The target is a putative tRNA (cytidine(34)-2'-O)-methyltransferase from the PVC group of bacteria, or possibly one domain of it.

Target sequence: MNVSLVLVHPEIPHNTGAIGRVCVALDMRLHLIQPLGFNLRDRHLRRAGLDYWEHLDLTLHRSWEQFLETEQPSALCMVSSKGTRSCYDYHFKPGTHIVLGSESGGFPEPLYTTYAGQLVNIPMPGPHARCLNLATAAAIVAYEAFRQLARPNNLEESTA

Starting binder, a 64-residue minibinder: MSDMYKSKEDMIRGVRKSIKANPGLTAEEIFERLVEELRENGVKLGSLYAKELLEAYRKAAEER

Here is the predicted structure of the unmutated complex.
């Protein structure tokens, strides 16, 4: 399943570590776009991903523009509460990059403007809903992409 | 690498500091040490970032 996760300006090392574990579990690449709110040597990052961290395909980019030029993503799923399309209605395809913003501020304003048509939300029908933890949001959308592209029932079909 | 580069300005500042602190090393040697340190922490640089960073080291070394 050729899907990647991208974190734009992540601030909390525990969240990035947890997302790294999701990426290893799903065989997804992880991209980090600077600035980061933590040092990559931070022990909380390394501790969260201990056995999984060695298997993580992690790439660091100085800017969003350099990421675009280097990786040339075929599709961008920009996860934001400002999106009107549910992640459950989004059509994931190989080459999709799932993009999440910072814990405190989401995306830089130019990304909201440039990618307005590619914003995707996570439905939160609860009466007290506010925002989801970054790692929780990343996992929900990543596993929906997994459900669409590499369904567990593919293995069941091979045994029939 | 105690302070990851938060902007291009921060990157240039850090590059100049490293060049100044290592007068006996070439730009290439300092860059290679950074890349190896990142690799030891499980991190790869995007190819354009790596190119940009090496050029910054070269420029700072010429100004040394």

The site includes the target's strand from D57 to H61, loop residues such as Q34, L40, R41 and R62, and helical residues such as W53, Q66 and E69. All structures and outcomes here are computed, and none has been checked by experiment.

Each variant is compared with the parent sequence, the best design so far. Residues belong to the binder unless marked as the target's.

Problem: State whether G46->S is predicted to be favourable or unfavourable for binding.

Solution: Neither; it looks neutral, and the parent stays. Serine keeps this loop position's backbone hydrogen bond with target L60 and adds contact with target H61, while K6 leaves target P35. A small side chain seems to fit.

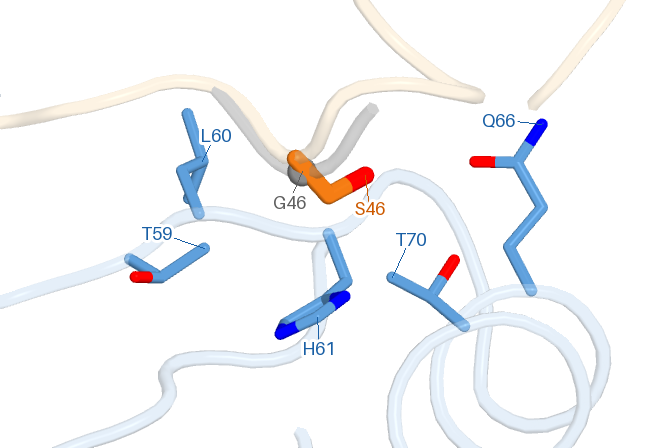
G46->S near target L60 and H61, with the old side chain gray, the new one orange and target residues blue. Here and below, any dashes link polar atoms that lie close in one sampled model; a bond that most other predictions lack is treated as absent in the text.

Problem: Do N41->L and G42->N make the binder stick better in the prediction?

Solution: Yes, predicted binding improves, and this becomes the parent. At the end of helix 2, leucine trades a hydrogen bond to target R46 for packing against target L40, R41 and R46. In the following loop, asparagine bonds to the backbone of target W53, E54 and L56, where glycine made only glancing contact. Either change could be responsible.

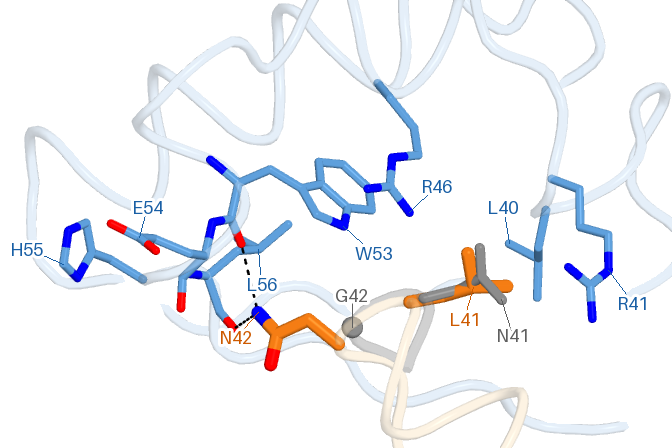
N41->L and G42->N with target L40, R41, R46, W53, E54 and L56.

Problem: Say what M4->Q, S18->H, L48->A and Y49->F do to the modelled interaction.

Solution: They tighten the modelled interaction, and all four are carried forward. In the N-terminal loop, glutamine replaces methionine's packing on target L36 to F38 with hydrogen bonds to the backbone of target F38 and L40. In helix 3, A48 gains a backbone bond to target T70, while F49 loses target Q34 but stays against target L60, H61 and R62. Position 18, in helix 1, makes no lasting contact either way. The credit cannot be divided.

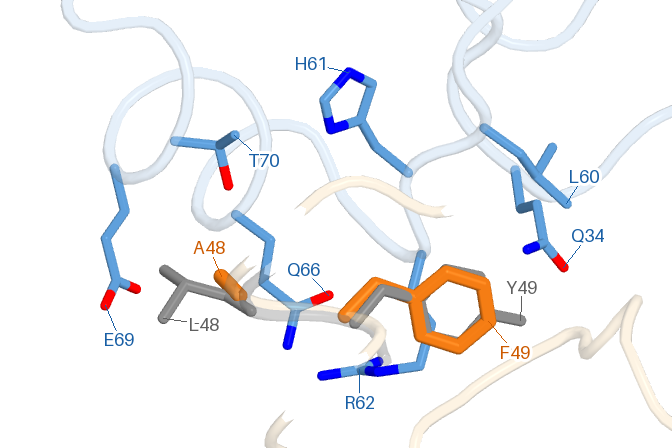
Y49->F and L48->A with target Q34, L60, H61, R62, Q66, E69 and T70.

Problem: Are K8->W and L45->V bad news for predicted binding?

Solution: Yes, predicted binding is far worse, so both are dropped. Tryptophan in helix 1 lies against target R62 as lysine did, but the shorter valine in the loop only grazes target L60. D3 also loses its bonds to target Q34 and R41. Poorer packing or a displaced N-terminus may be to blame.

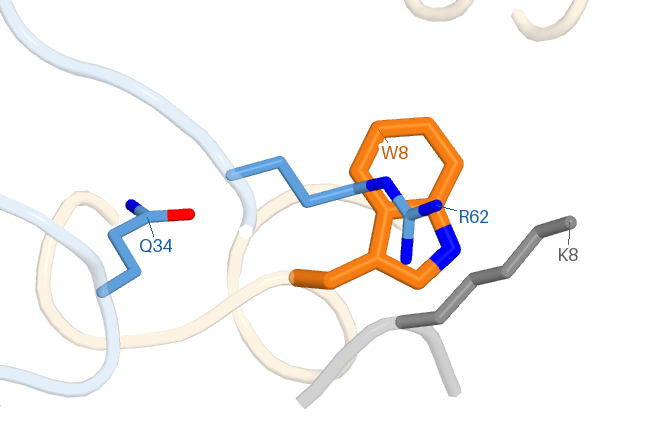
K8->W near target Q34 and R62, with the old binder laid onto the new pose.

Problem: How would E37->I and E52->Q change the modelled interaction?

Solution: They would greatly weaken it in the model, and the parent stays. Helix 2 loses its salt bridge to target R41, and helix 3 its bridge to target R62, although Q52 still bonds to target Q66. Removing two acids that face arginines plausibly spoils the charge match.

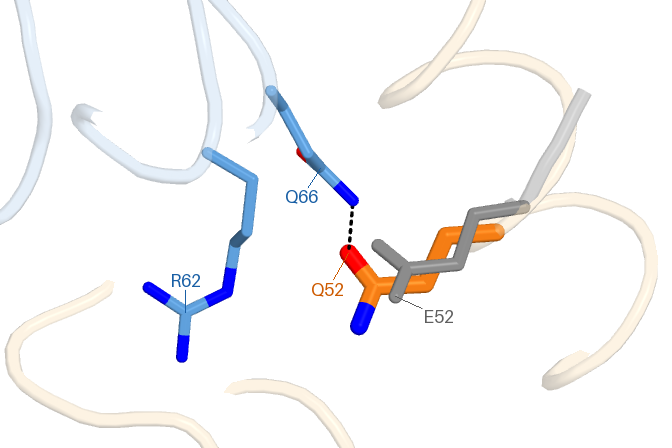
E52->Q beside target R62 and Q66.

Problem: Do M1->R, Q4->L, Y5->Q and G46->Y strengthen the binder's predicted hold?

Solution: No, predicted binding is far weaker, and the variant is discarded. It has no reliable placement, so its contacts are unknown. In the parent, the three N-terminal positions engage target Q34 and F38 to L40, and G46 pairs with target L60. Leucine cannot make glutamine's side-chain bonds, and tyrosine may crowd the strand.

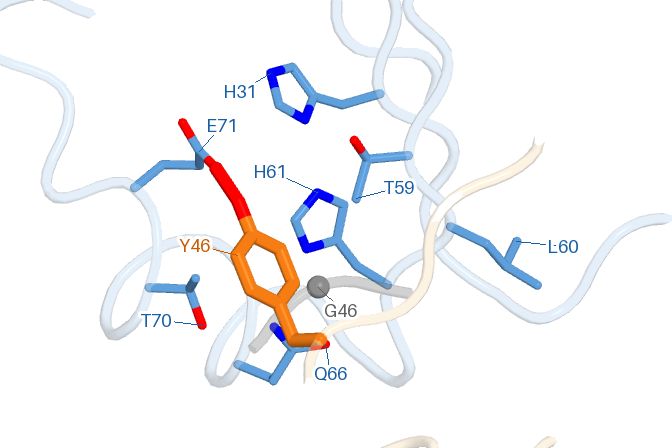
G46->Y near target T59, L60, H61, Q66 and T70.

Problem: State whether S2->P is favourable or unfavourable for computed binding.

Solution: Neither; it looks neutral in the computation and is not kept. Serine has no steady partner in the N-terminal loop. Proline gains a backbone bond to target Q34, evidently to little effect.

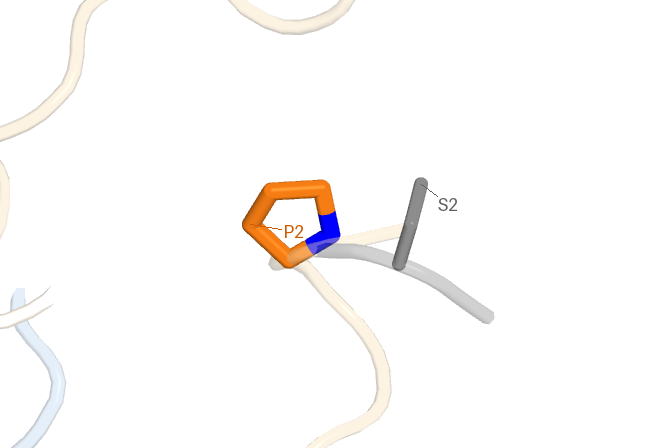
S2->P, with the old binder laid onto the new pose and no target residue near enough to draw.

Problem: Does S47->D make the binder stick better in the prediction?

Solution: No, predicted binding stays roughly where it was, and the parent remains. At the start of helix 3, aspartate rests against target T70, which serine only brushes, but its charge finds no partner on the target.

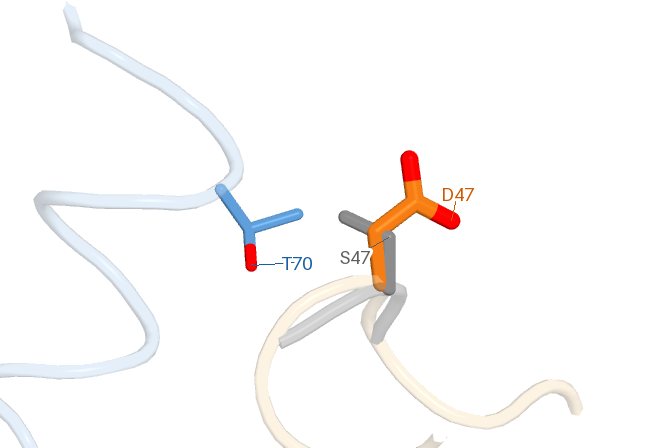
S47->D beside target T70.

Problem: Say what D3->P, Q4->D, V43->I and F49->Y do to the modelled interaction.

Solution: Nothing notable; the modelled interaction holds, and the parent stays. P3 and loop residue I43 add packing on target L40, D4 bonds to target N39 and L40, and tyrosine's hydroxyl reaches target Q34. Both salt bridges to target R41, from D3 and E37, disappear. Gains and losses may cancel.

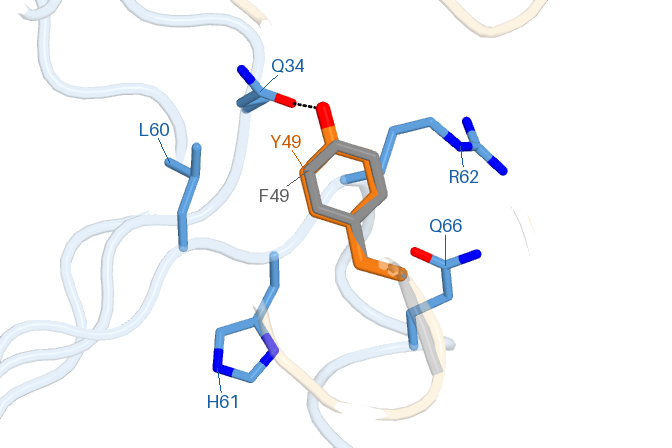
F49->Y with target Q34, L60, H61 and R62.

Problem: Are Q4->M, N42->G, A48->L and F49->Y bad news for predicted binding?

Solution: Yes, predicted binding is worse, and none is kept. These reversions remove the hydrogen bonds from Q4 to target F38 and L40, from N42 to target W53, E54 and L56, and from A48 to target T70. Tyrosine's regained bond to target Q34 apparently cannot compensate.

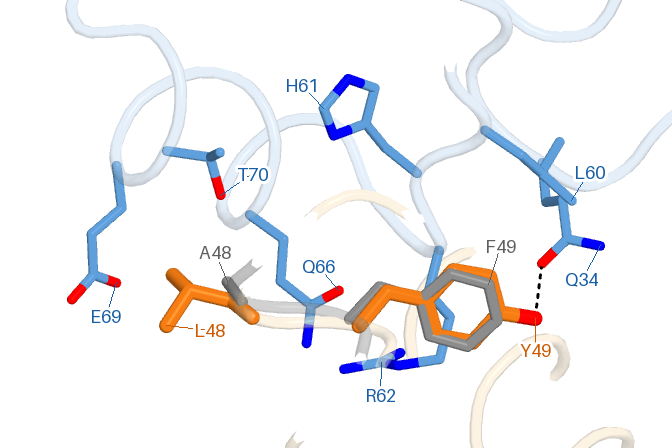
F49->Y and A48->L with target Q34, L60, H61, R62, Q66, E69 and T70.

Problem: How would Q4->N and E52->D change the modelled interaction?

Solution: They likely would not change predicted binding, so the parent stays. Both side chains shorten. N4 bonds to the backbone of target L36 instead, and D52 keeps its bond to target Q66 but loses the bridge to target R62. That bridge seems dispensable here, with the negative charge still nearby.

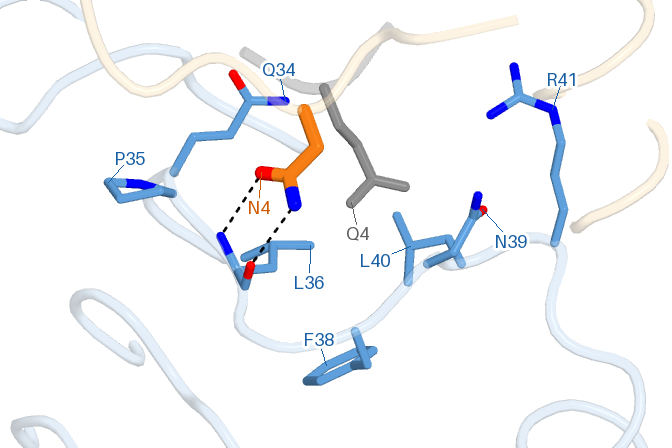
Q4->N near target L36, F38, N39 and L40.

Problem: Does N42->D strengthen the binder's predicted hold?

Solution: No, predicted binding gets weaker, and asparagine stays. Aspartate merely rests on target W53, losing the bonds to the backbone of target W53, E54 and L56. Its shape is similar, but it has no side-chain NH2 to donate to backbone carbonyls, which probably explains the loss.

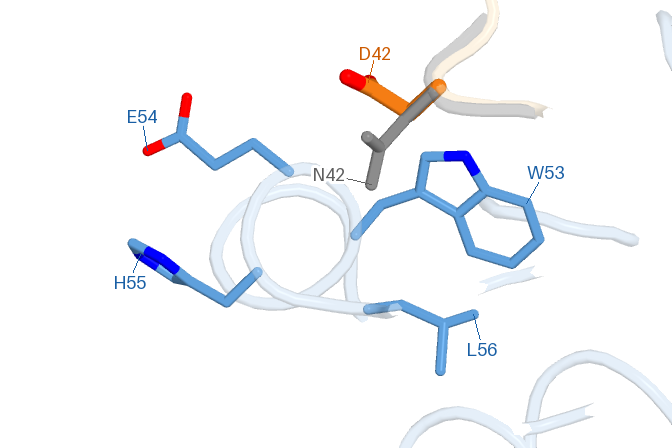
N42->D with target W53, E54, H55 and L56.

Problem: State whether S7->N is predicted to be favourable or unfavourable.

Solution: Neither; the prediction is about even, and the parent stays. Both small polar residues only skim target R62 from the loop before helix 1, so little is at stake.

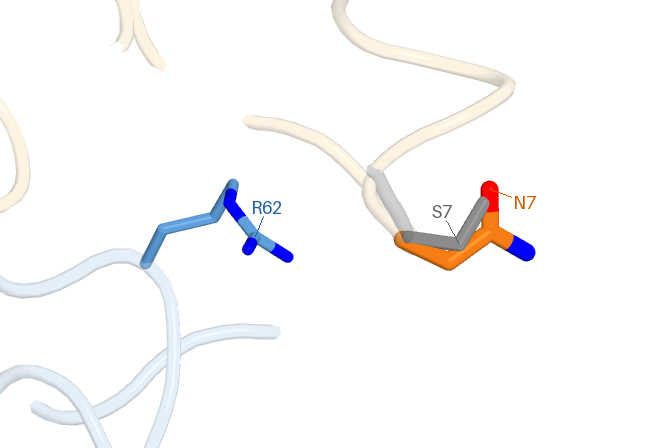
S7->N near target R62.

Problem: Does D3->G make the binder stick better in the prediction?

Solution: Yes, predicted binding improves, and G3 joins the parent. The salt bridge to target R41 goes, but the backbone bond to target Q34 remains. M1 now packs against target L40 and R41, and L41 against target L40, though L45 leaves target L60. Glycine's small size and flexibility may let the N-terminus settle more closely.

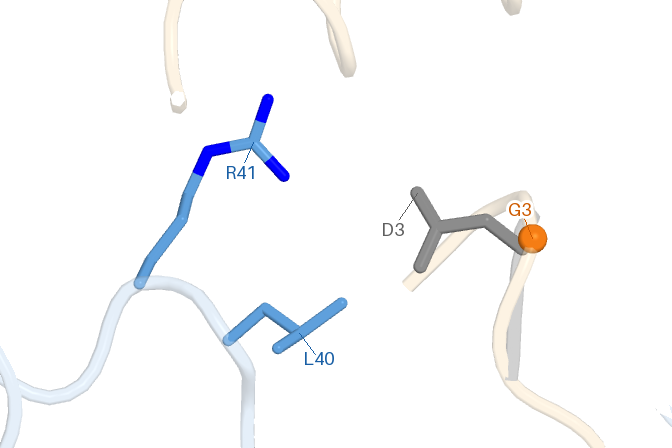
D3->G near target L40 and R41.

Problem: Say what M1->E, N42->Y, A48->N and F49->Q do to the modelled interaction.

Solution: They loosen it severely in the model and are discarded. No dependable bound structure emerges. The substitutions alter M1's patch on target N39 to R41, N42's bonds to the target backbone, and helix 3's seat on target L60 to R62, Q66 and E69, so no single cause can be assigned.

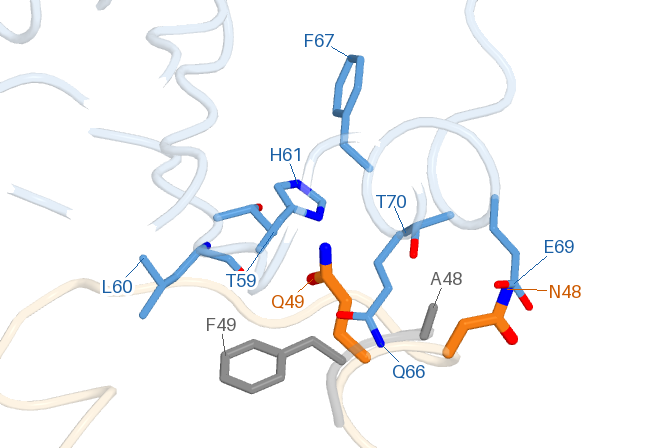
F49->Q and A48->N near target L60, H61, Q66, E69 and T70, with the variant laid onto the earlier design's pose.

Problem: Is F49->E bad news for predicted binding?

Solution: Yes, predicted binding is far worse, so phenylalanine stays. Glutamate bonds to target Q34 and the backbone of target R62, but loses the packing on target L60. The new bonds probably cannot repay the cost of replacing a snug aromatic ring with a charge.

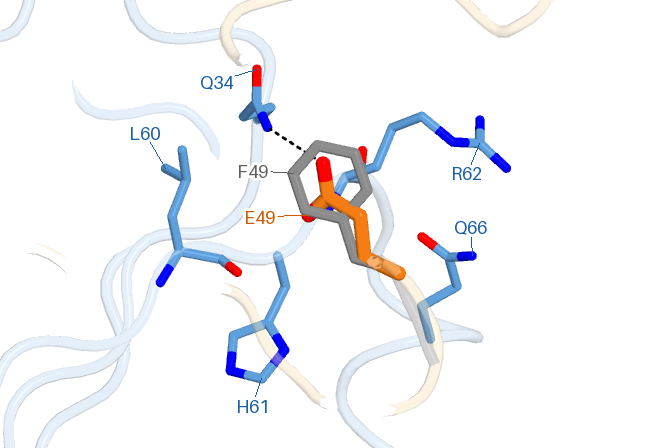
F49->E with target Q34, L60, H61 and R62.

Problem: How would Q4->L and K44->W change the modelled interaction?

Solution: They would weaken predicted binding greatly, and neither is kept. Leucine touches target L36 but loses the bonds to target F38 and L40, and M1 comes away too. In the loop, tryptophan preserves backbone pairing with target L58 and L60 but gives up the salt bridge to target D57. Either polar loss could matter.

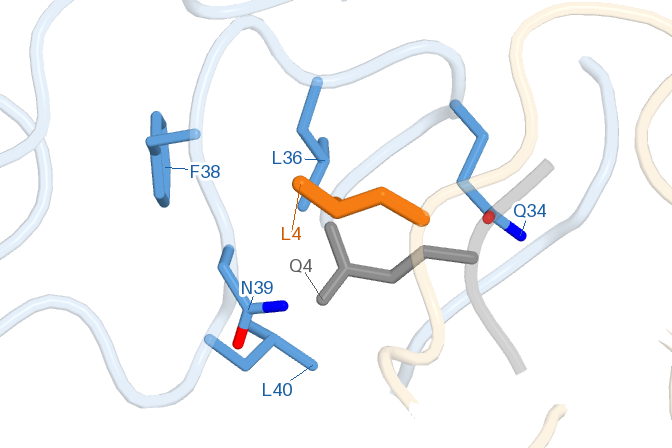
Q4->L near target L36, F38, N39 and L40.

Problem: Does K44->R strengthen the binder's predicted hold?

Solution: No, predicted binding stays about level, and lysine remains. Arginine keeps both the bridge to target D57 and the backbone pairing with target L58 and L60, so either positive side chain seems to serve.

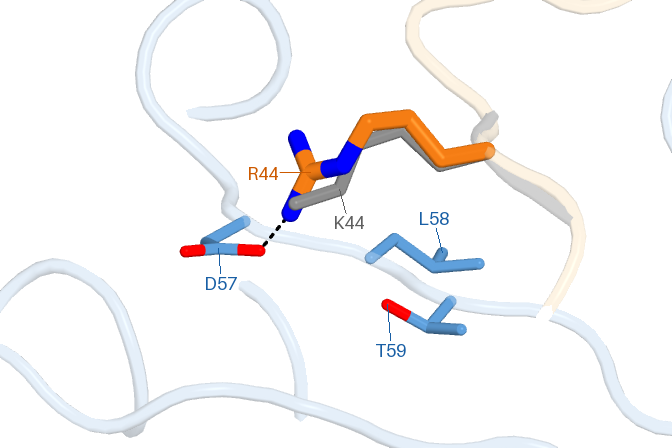
K44->R beside target D57, L58 and T59.

Problem: State whether Y5->H and E52->Q are favourable or unfavourable for computed binding.

Solution: They are strongly unfavourable in the computation, and the parent stays. Position 5 loses its backbone bond to target Q34, M1 detaches, and Q52 keeps target Q66 but loses target R62. Both variants containing Q52 fare badly while the one with D52 holds, which hints that the charge matters, although none changes position 52 alone.

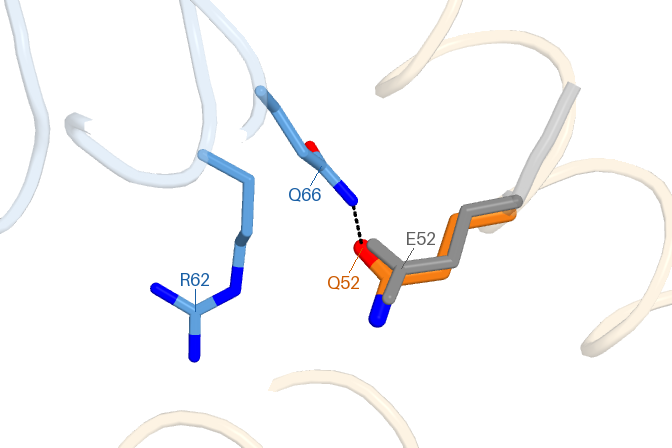
E52->Q with target R62 and Q66.

The best design carries D3->G, M4->Q, S18->H, N41->L, G42->N, L48->A and Y49->F. It has a confidently modelled interface and is predicted to bind far better than the start.

Final sequence: MSGQYKSKEDMIRGVRKHIKANPGLTAEEIFERLVEELRELNVKLGSAFAKELLEAYRKAAEER

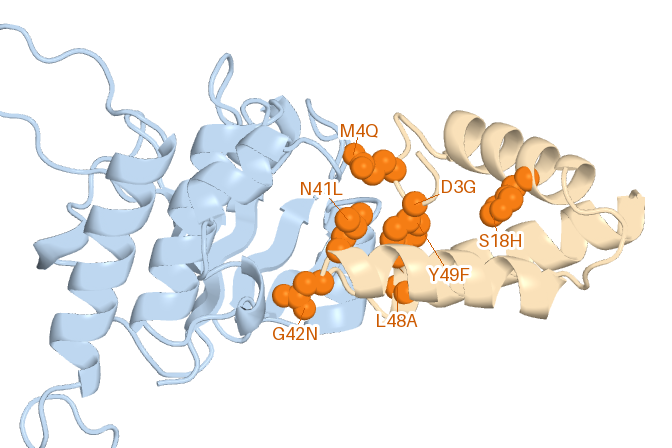
The final complex, with the target pale blue, the binder pale orange and side chains that differ from the start as orange spheres.

The predictions favour a binder whose backbone at 44 and 46 pairs with target L58 and L60, with lysine or arginine at 44 facing target D57 and a small residue at 46. The clearest side-chain preferences are an aromatic ring at 49, against target L60 to R62, and asparagine at 42, bonding to the target backbone around W53. Glycine is preferred to aspartate at 3, apparently letting M1 lie on target L40 and R41.

With less certainty, since they change only alongside other positions, the predictions favour a polar residue at 4 for the target's L36 to L40 loop, leucine at 41, alanine at 48 and an acid at 52 near target R62 and Q66. They argue against an acid at 42 or 49 and, more tentatively, against leucine at 4, tryptophan at 44 and glutamine at 52.